The binder covered a surface of the bacterial UPF0235 protein Sfum_4080 formed by a helix near the C-terminus, the end of a neighbouring helix and two adjoining loops. Nonpolar side chains lay beside charged ones there, and the 80-residue minibinder met them with its first and third helices.

Target sequence: MGLMKSGSFLRAGEGGTLLDVYLQPRASKNEWAGMHQGCLKIRLTAPPVEGEANKECVKFLAGAFGVSRSDVEIIRGHKSRRKTILIRNSTPEILRAVLLETGVL

Starting binder sequence: SERERRRLGVQGKQFRLLIRRIERRVARARGRLSRGERRRLRREADELRRELRRSRSVSEARRVLRKAAALLERIVAMTA

Co-folded model of the target and the binder:
């Protein structure tokens, strides 16, 4: 169990869906990596430099959920590995189905 | 209208993603699903494709997307 954030990592937001993620840079490939302290963990190849990891996160999420990169916005945690992402043109139901299919949940 | 057609294009991209995941999962389900079960699931996906083509509004397209998401979840559960 551990010390987890209250609330759901995947929830409705204004104009889309809010997603809480935890980024692990310097990985060998971009991939889902389970849950980390209530956040959906993502491994990214980018170095641990804010601009690079953030760009790669946006690209990964857009591809994963079938939306454009402009539909993916980091709302909180620009300088943190823990981020809250708004994914426009989406619903929690659709994103959950994709995540379940990948096996990350 | 043109504005609605553009919005339907956005829904179409997300639908194609969902349908590809459905089809890939069904194809990889040999040994977990019978040939008859896989055939039925592919027919359900094909019907959703036809429903999306017939959609004339964002609301109709979103309903089809929800059905596709539900189908994907069912297939994941059936092949877990």
């Amino acid at each position: 169990m551990g010390l987890m954030k209250s609330g759901s990592f995947l929830r409705a937001g204004e104009g889309g869906t809010l997603l809480d993620v935890y980024l692990q840079p310097r990985a060998s490939k971009n991939e889902w990596a389970g849950m980390h302290q209530g956040c959906l963990k993502i491994r990214l190849t980018a170095p641990p430099v804010e601009g690079e990891a953030n760009k790669e996160c946006v690209k990964f999420l857009a591809g994963a959920f079938g939306v454009s990169r402009s539909d993916v916005e980091i709302i909180r945690g620009h300088k943190s590995r823990r981020k809250t992402i708004l994914i426009r043109n989406s619903t929690p139901e659709i994103l959950r189905a994709v995540l379940l299919e990948t096996g990350v949940l | 209208s043109e504005r609605e057609r553009r919005r339907l294009g956005v829904q179409g991209k997300q639908f194609r993603l969902l349908i590809r995941r459905i089809e890939r999962r069904v194809a990889r389900a040999r040994g977990r699903l019978s040939r008859g079960e896989r055939r039925r699931l592919r027919r359900e996906a094909d019907e959703l494709r036809r429903e999306l083509r017939r959609s004339r509004s964002v609301s109709e397209a979103r309903r089809v997307l929800r059905k596709a998401a539900a189908l994907l979840e069912r297939i994941v559960a059936m092949t877990a």

All structures and effects on binding were computed rather than measured, and may be mistaken. Each step altered the working design, meaning the best binder so far, and was compared with it.

## Step 1: V76T

V76T left predicted affinity essentially unchanged. Val76, in the binder's third helix, had rested against target Glu101, whereas the similarly sized but more polar threonine only grazed Leu100 and Glu101. That packing apparently contributed little, and valine was retained.

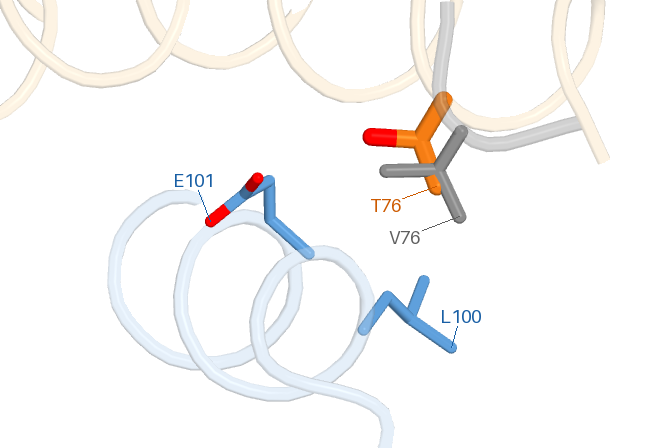
V76T beside target Leu100 and Glu101, with the old side chain in gray, the new one in orange and target residues in blue. The close-ups each come from a single predicted structure, whose polar contacts are dashed; the description keeps to bonds found in a majority of the models.

## Step 2: K13Y/Q14I

With K13Y/Q14I, predicted affinity fell sharply. In the binder's first helix, Lys13 had lain against target Gly66, and Gln14 had hydrogen-bonded to the backbone of target Phe65. The variant could not be placed reliably. An isoleucine side chain cannot form that bond, but the tyrosine may also have been responsible. Neither was kept.

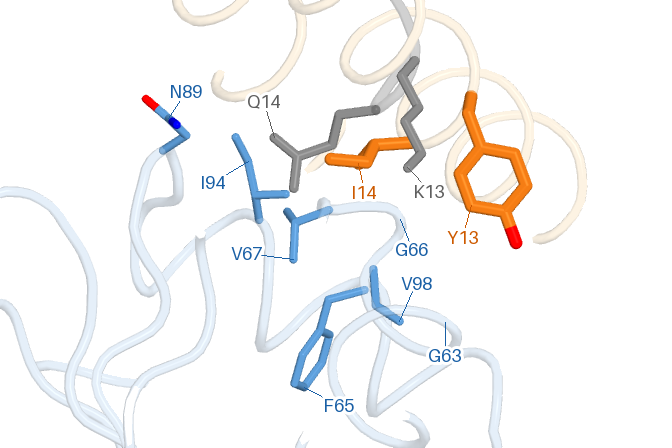
K13Y and Q14I near target Phe65, Gly66, Val67 and Ile94.

## Step 3: R66K

R66K made no appreciable difference to predicted binding. Arg66, in the binder's third helix, had only brushed target Glu93, and lysine found no lasting partner. Binder Leu17 also lost contact with target Phe65. Exchanging one loosely engaged positive side chain for another seemed to matter little, and arginine stayed.

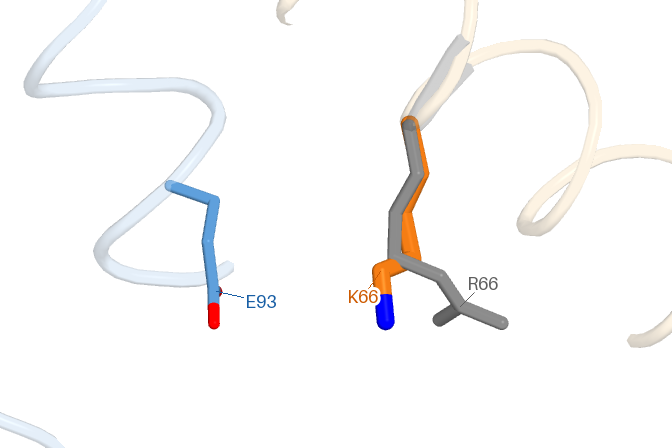
R66K beside target Glu93.

## Step 4: R66H/E73Y

The R66H/E73Y variant was a poorer predicted binder. Unlike arginine, binder His66 hydrogen-bonded to target Thr91 and packed against Ile94. Further along the third helix, Tyr73 kept the glutamate's contact with target Leu100 but gave up its contact with Ala97 and its salt bridge to Arg96. The two effects could not be separated, and the pair was discarded.

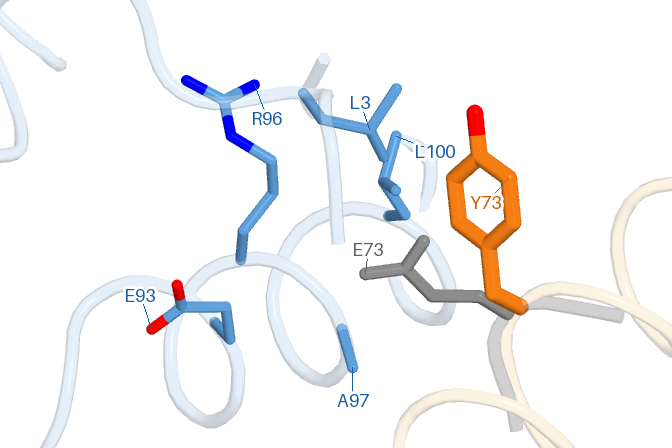
E73Y near target Arg96, Ala97 and Leu100.

## Step 5: L18P/R25I

L18P/R25I was expected to be a much weaker binder. In the binder's first helix, Leu18 had lightly touched target Ile94 and Val98, while Arg25 had held Glu101 through a salt bridge and a hydrogen bond to its backbone. No dependable binding mode emerged. Proline tends to disrupt helices and isoleucine cannot replace those polar bonds, so either rejected substitution could have been at fault.

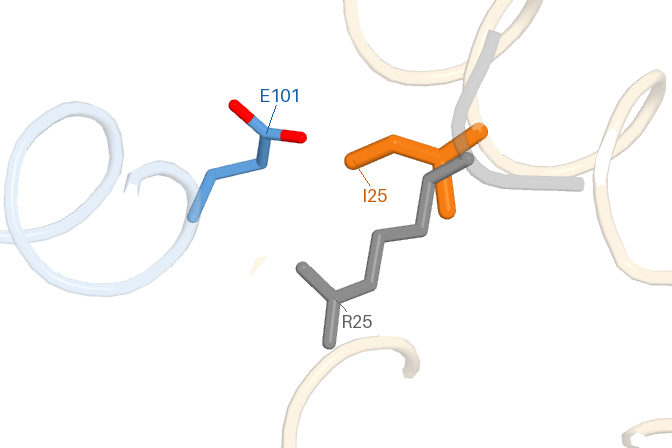
R25I beside target Glu101, with the variant superimposed on the earlier design's pose.

## Step 6: K13R

Predicted affinity held steady with K13R. Binder Arg13 lay against target Gly66 just as lysine had, suggesting that either long, positively charged side chain could cover this loop. The working design kept lysine.

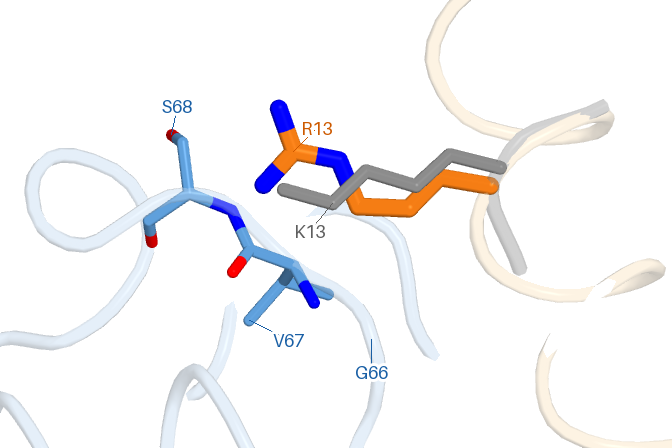
K13R near target Gly66, Val67 and Ser68.

## Step 7: L17W

L17W produced a comparable predicted binder. Leu17, in the binder's first helix, had contacted target Phe65, and the larger tryptophan also reached Ala64, Gly66 and Val98. Binder Arg62 gained contact with target Thr91. However, binder Lys13 left Gly66, Gln14 lost its bond to the Phe65 backbone, and Arg21 no longer packed against Glu101. Gains and losses may have cancelled, and leucine remained.

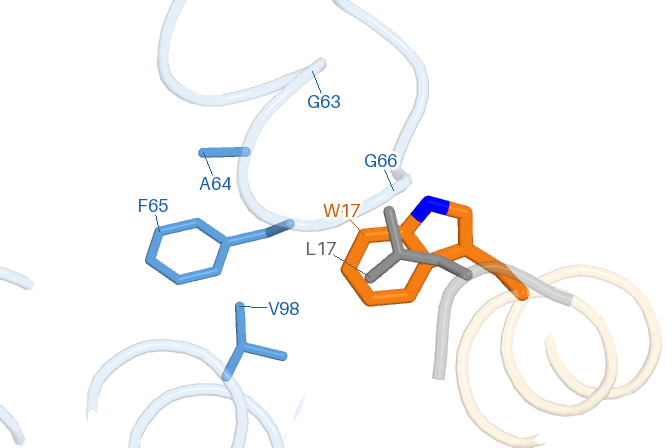
L17W near target Ala64, Phe65, Gly66 and Val98.

## Step 8: A69E

A69E caused a large fall in predicted affinity. Ala69, in the binder's third helix, had sat against target Ile94, and the glutamate variant had no convincing pose. A longer, charged side chain probably fitted poorly against this nonpolar spot, which also lies next to the target's acidic Glu93. Alanine was retained.

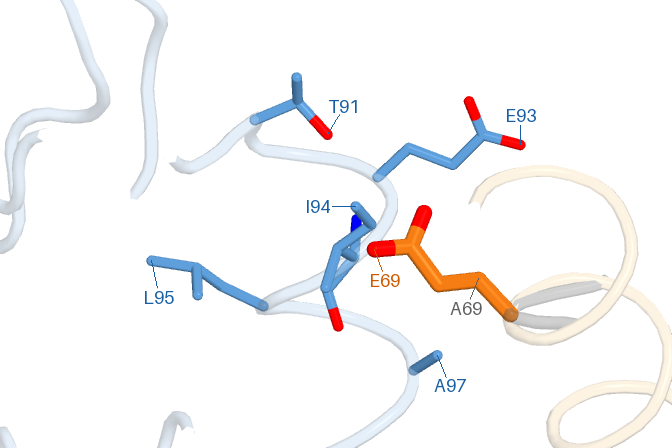
A69E near target Glu93, Ile94 and Ala97, with the variant superimposed on the earlier design's pose.

## Step 9: R25F

Predicted affinity dropped steeply with R25F. Binder Phe25 touched target Glu101 but formed neither the arginine's salt bridge nor its backbone hydrogen bond. The first helix also rearranged its contacts: Gln14 switched from the backbone of target Phe65 to that of Asn89, Arg21 bonded to the Ala64 backbone, and Lys13 left Gly66. This single substitution suggested that Arg25 anchored the helix, and it was not adopted.

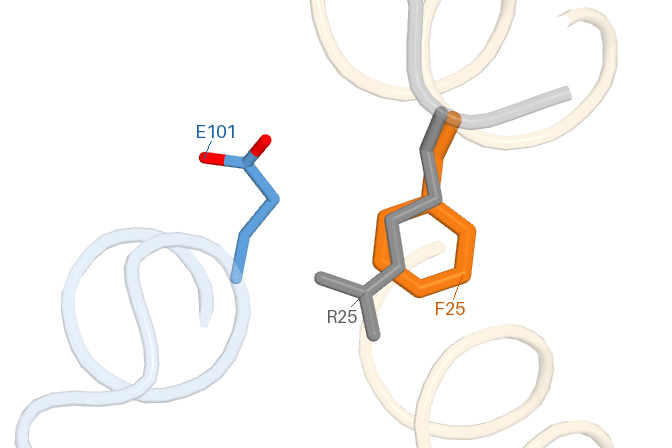
R25F beside target Glu101.

## Step 10: L65R

L65R gave a far poorer predicted binder. Leu65, in the binder's third helix, had packed against target Ile94. Arginine preserved that contact and added a hydrogen bond to the backbone of target Asn89, so the contacts alone did not explain the result. Partly burying a charge beside Ile94 may have been costly. Leucine stayed.

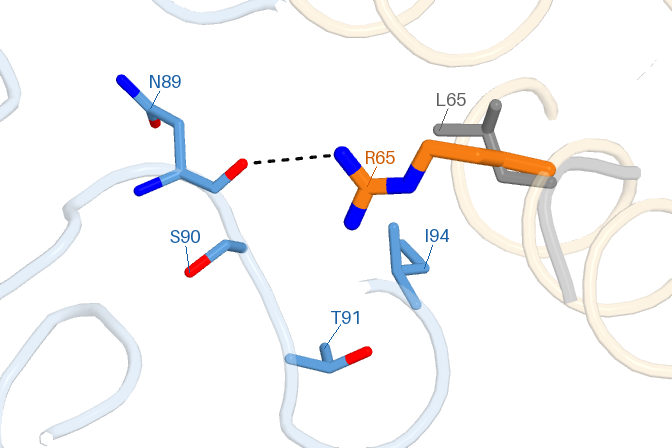
L65R near target Asn89, Ser90, Thr91 and Ile94.

## Step 11: L18F/R21Y

With L18F/R21Y, the design was expected to bind much more weakly. Binder Phe18 pressed against target Ile94, Ala97 and Val98, where leucine had made only slight contact. Binder Tyr21 still touched Glu101 but lacked the arginine's salt bridge and its contact with Val98. Binder Leu72 and Val76 both came away from Glu101, so the added bulk may have pushed the third helix aside. Neither substitution could be singled out, and both were dropped.

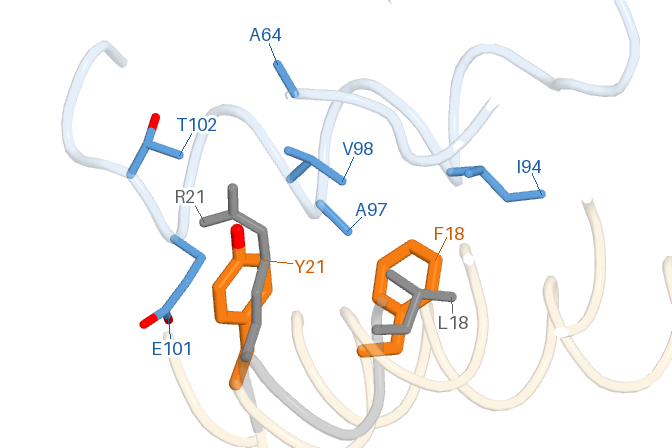
L18F and R21Y near target Ile94, Ala97, Val98 and Glu101.

## Step 12: L65Y/E73Y

L65Y/E73Y lowered predicted affinity greatly. Binder Leu65 had met target Ile94, and binder Glu73 had engaged Arg96, Ala97 and Leu100, but the variant could not be positioned with confidence. Bulky rings on this face of the third helix may have prevented a close fit, although their individual effects were unresolved. The working design was unchanged.

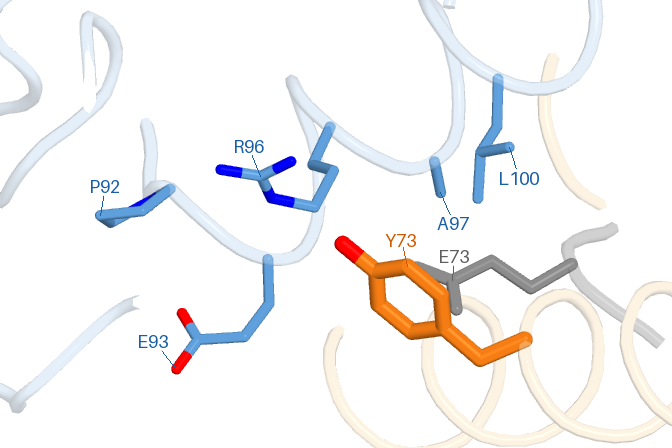
E73Y near target Glu93, Arg96, Ala97 and Leu100.

## Step 13: R21F

Predicted affinity rose with R21F. Like arginine, binder Phe21 packed against target Val98 and Glu101, though without the salt bridge. Binder Gln11 gained a hydrogen bond to the backbone of target Asn89, and Lys13 both touched Val67 and bonded to its backbone, while Val76 left Glu101. The ring probably suited Val98 and the nonpolar stem of Glu101, whose charge was still paired with binder Arg25. This variant became the working design.

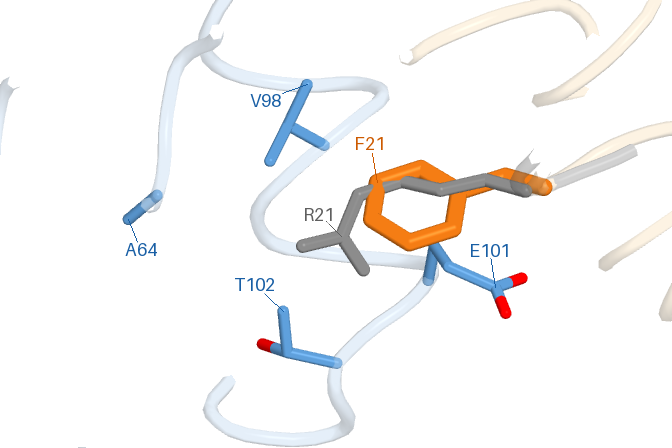
R21F near target Ala64, Val98 and Glu101.

## Step 14: R25L/A69V

R25L/A69V was a much poorer predicted binder. Binder Arg25 had supplied a salt bridge to target Glu101, and Ala69 had fitted against Ile94; the variant had no trustworthy pose. Leucine removed the charge, and branched valine may have crowded the space alanine occupied. Both explanations agreed with earlier steps, but neither was isolated here, and the pair was rejected.

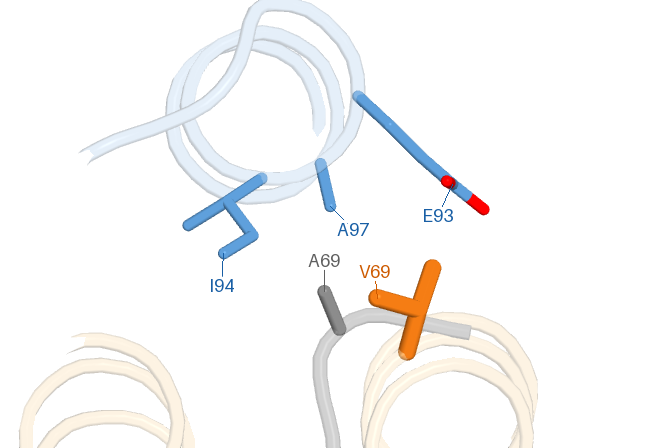
A69V near target Glu93, Ile94 and Ala97.

## Step 15: V10S/R66L

The V10S/R66L variant was expected to be a stronger binder. In the binder's first helix, Ser10 skimmed target Gly66 and Asp71 as valine had, but no longer reached Asn89. Binder Leu66 settled against target Ile94, which arginine had only brushed. Binder Val76 gained contact with Leu100 and Glu101, while the new hydrogen bonds of Gln11 and Lys13 disappeared, as did the packing of Arg25 against Glu101. Better nonpolar cover of Ile94 was a plausible cause, but serine may also have contributed. Both substitutions were carried forward.

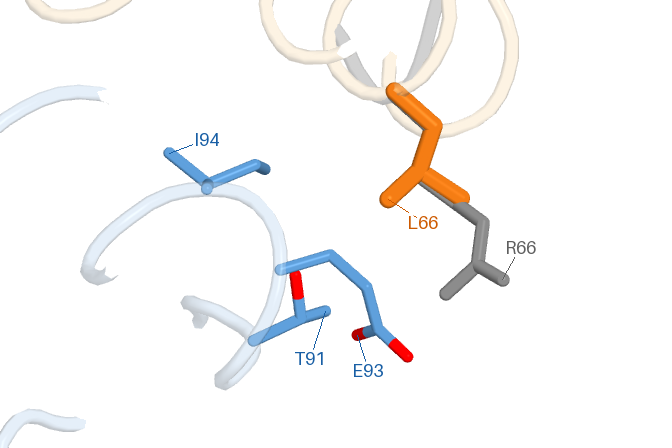
R66L near target Thr91, Glu93 and Ile94.

## Step 16: L17F/S59A

Predicted affinity fell with L17F/S59A. Binder Phe17 extended the leucine's contacts with target Phe65 and Gly66 to Ala64 and Val98. Position 59, in the binder's third helix, had no lasting contact as serine or alanine. Meanwhile binder Lys13 left Gly66, Gln14 lost a hydrogen bond to target Ser90, and Val76 left Leu100. These losses may have outweighed the wider packing, and the pair was not kept.

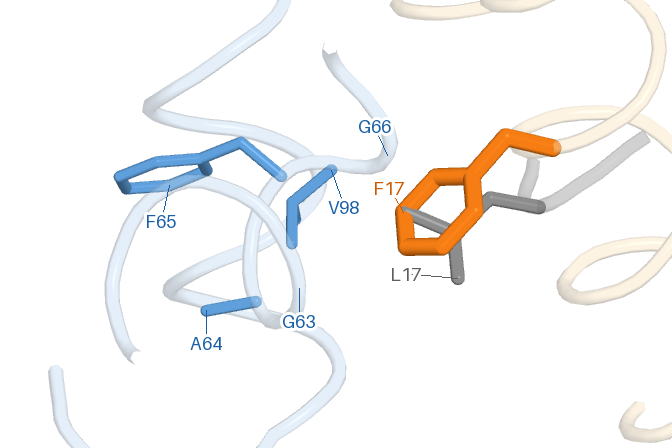
L17F near target Ala64, Phe65, Gly66 and Val98.

## Step 17: L17F

L17F alone also gave a weaker predicted binder, so S59A was not needed for the decline. The ring reached the same target residues, and binder Leu18 gained contact with Ile94. Again binder Lys13 left Gly66 and Gln14 lost its bond to Ser90, and here Phe21 also came off Val98. Like tryptophan, phenylalanine appeared to gain contacts at its neighbours' expense, although tryptophan had been neutral in an earlier working design. Leucine was retained.

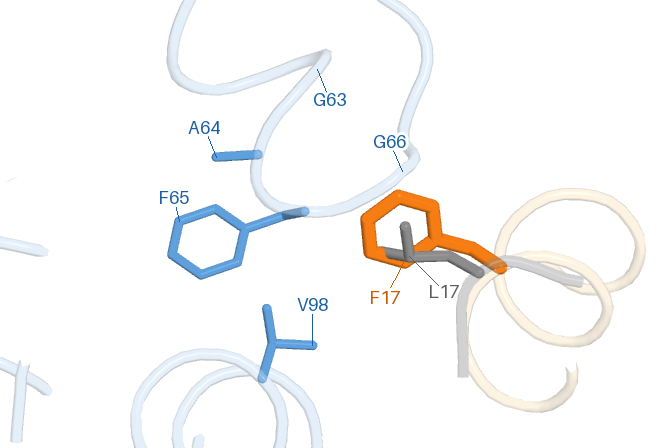
L17F alone, near target Ala64, Phe65, Gly66 and Val98.

## Step 18: E73T

E73T had little effect on predicted affinity. Binder Glu73 had formed a salt bridge with target Arg96 and rested against Leu100, whereas the shorter threonine only grazed Ala97 and Leu100. The salt bridge therefore seemed dispensable, perhaps because water competes well for exposed charges. Glutamate stayed.

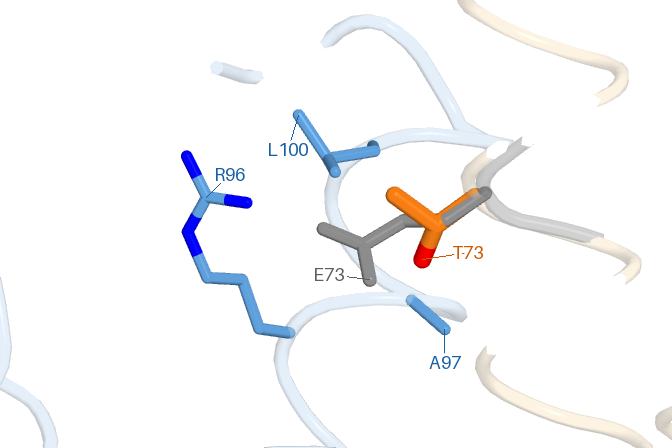
E73T near target Arg96, Ala97 and Leu100.

## The final design and the target's preferences

The best design carried V10S/R21F/R66L. It was a far better predicted binder than the starting design, and its interface was modelled with confidence.

Final binder sequence: SERERRRLGSQGKQFRLLIRFIERRVARARGRLSRGERRRLRREADELRRELRRSRSVSEARRVLLKAAALLERIVAMTA

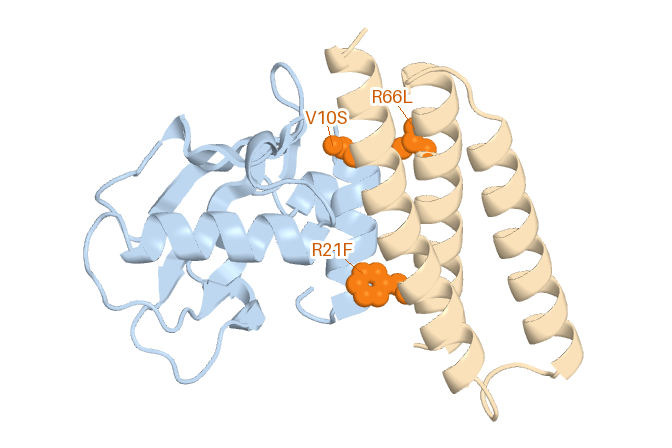
The whole final complex, with the target in pale blue, the binder in pale orange and side chains that differ from the start as orange spheres.

The predictions favored nonpolar cover of the target's C-terminal helix. Binder Leu65, Leu66 and the small Ala69 gathered around target Ile94, Phe21 lay on Val98 and Glu101, and Leu72 and Val76 covered Ala97, Leu100 and Glu101 between them. The benefit of phenylalanine at 21 was shown on its own, whereas Leu66 was tested only together with Ser10.

The favored polar contacts were specific. Binder Arg25 held both the charge and the backbone of target Glu101, and every variant with a nonpolar replacement had much lower predicted affinity. Binder Gln14 bonded to target Phe65, Gly66 and Ser90, and Arg7 to Asn89, though neither was tested alone. Lysine or arginine served at binder position 13, and threonine was tolerated at 73 and 76.

The predictions argued against arginine at binder position 65, glutamate at 69 and the removal of Arg25. At 17, they favored keeping leucine against target Phe65 and Gly66, since aromatic rings there reached more of the target but displaced neighbouring contacts without improving predicted affinity.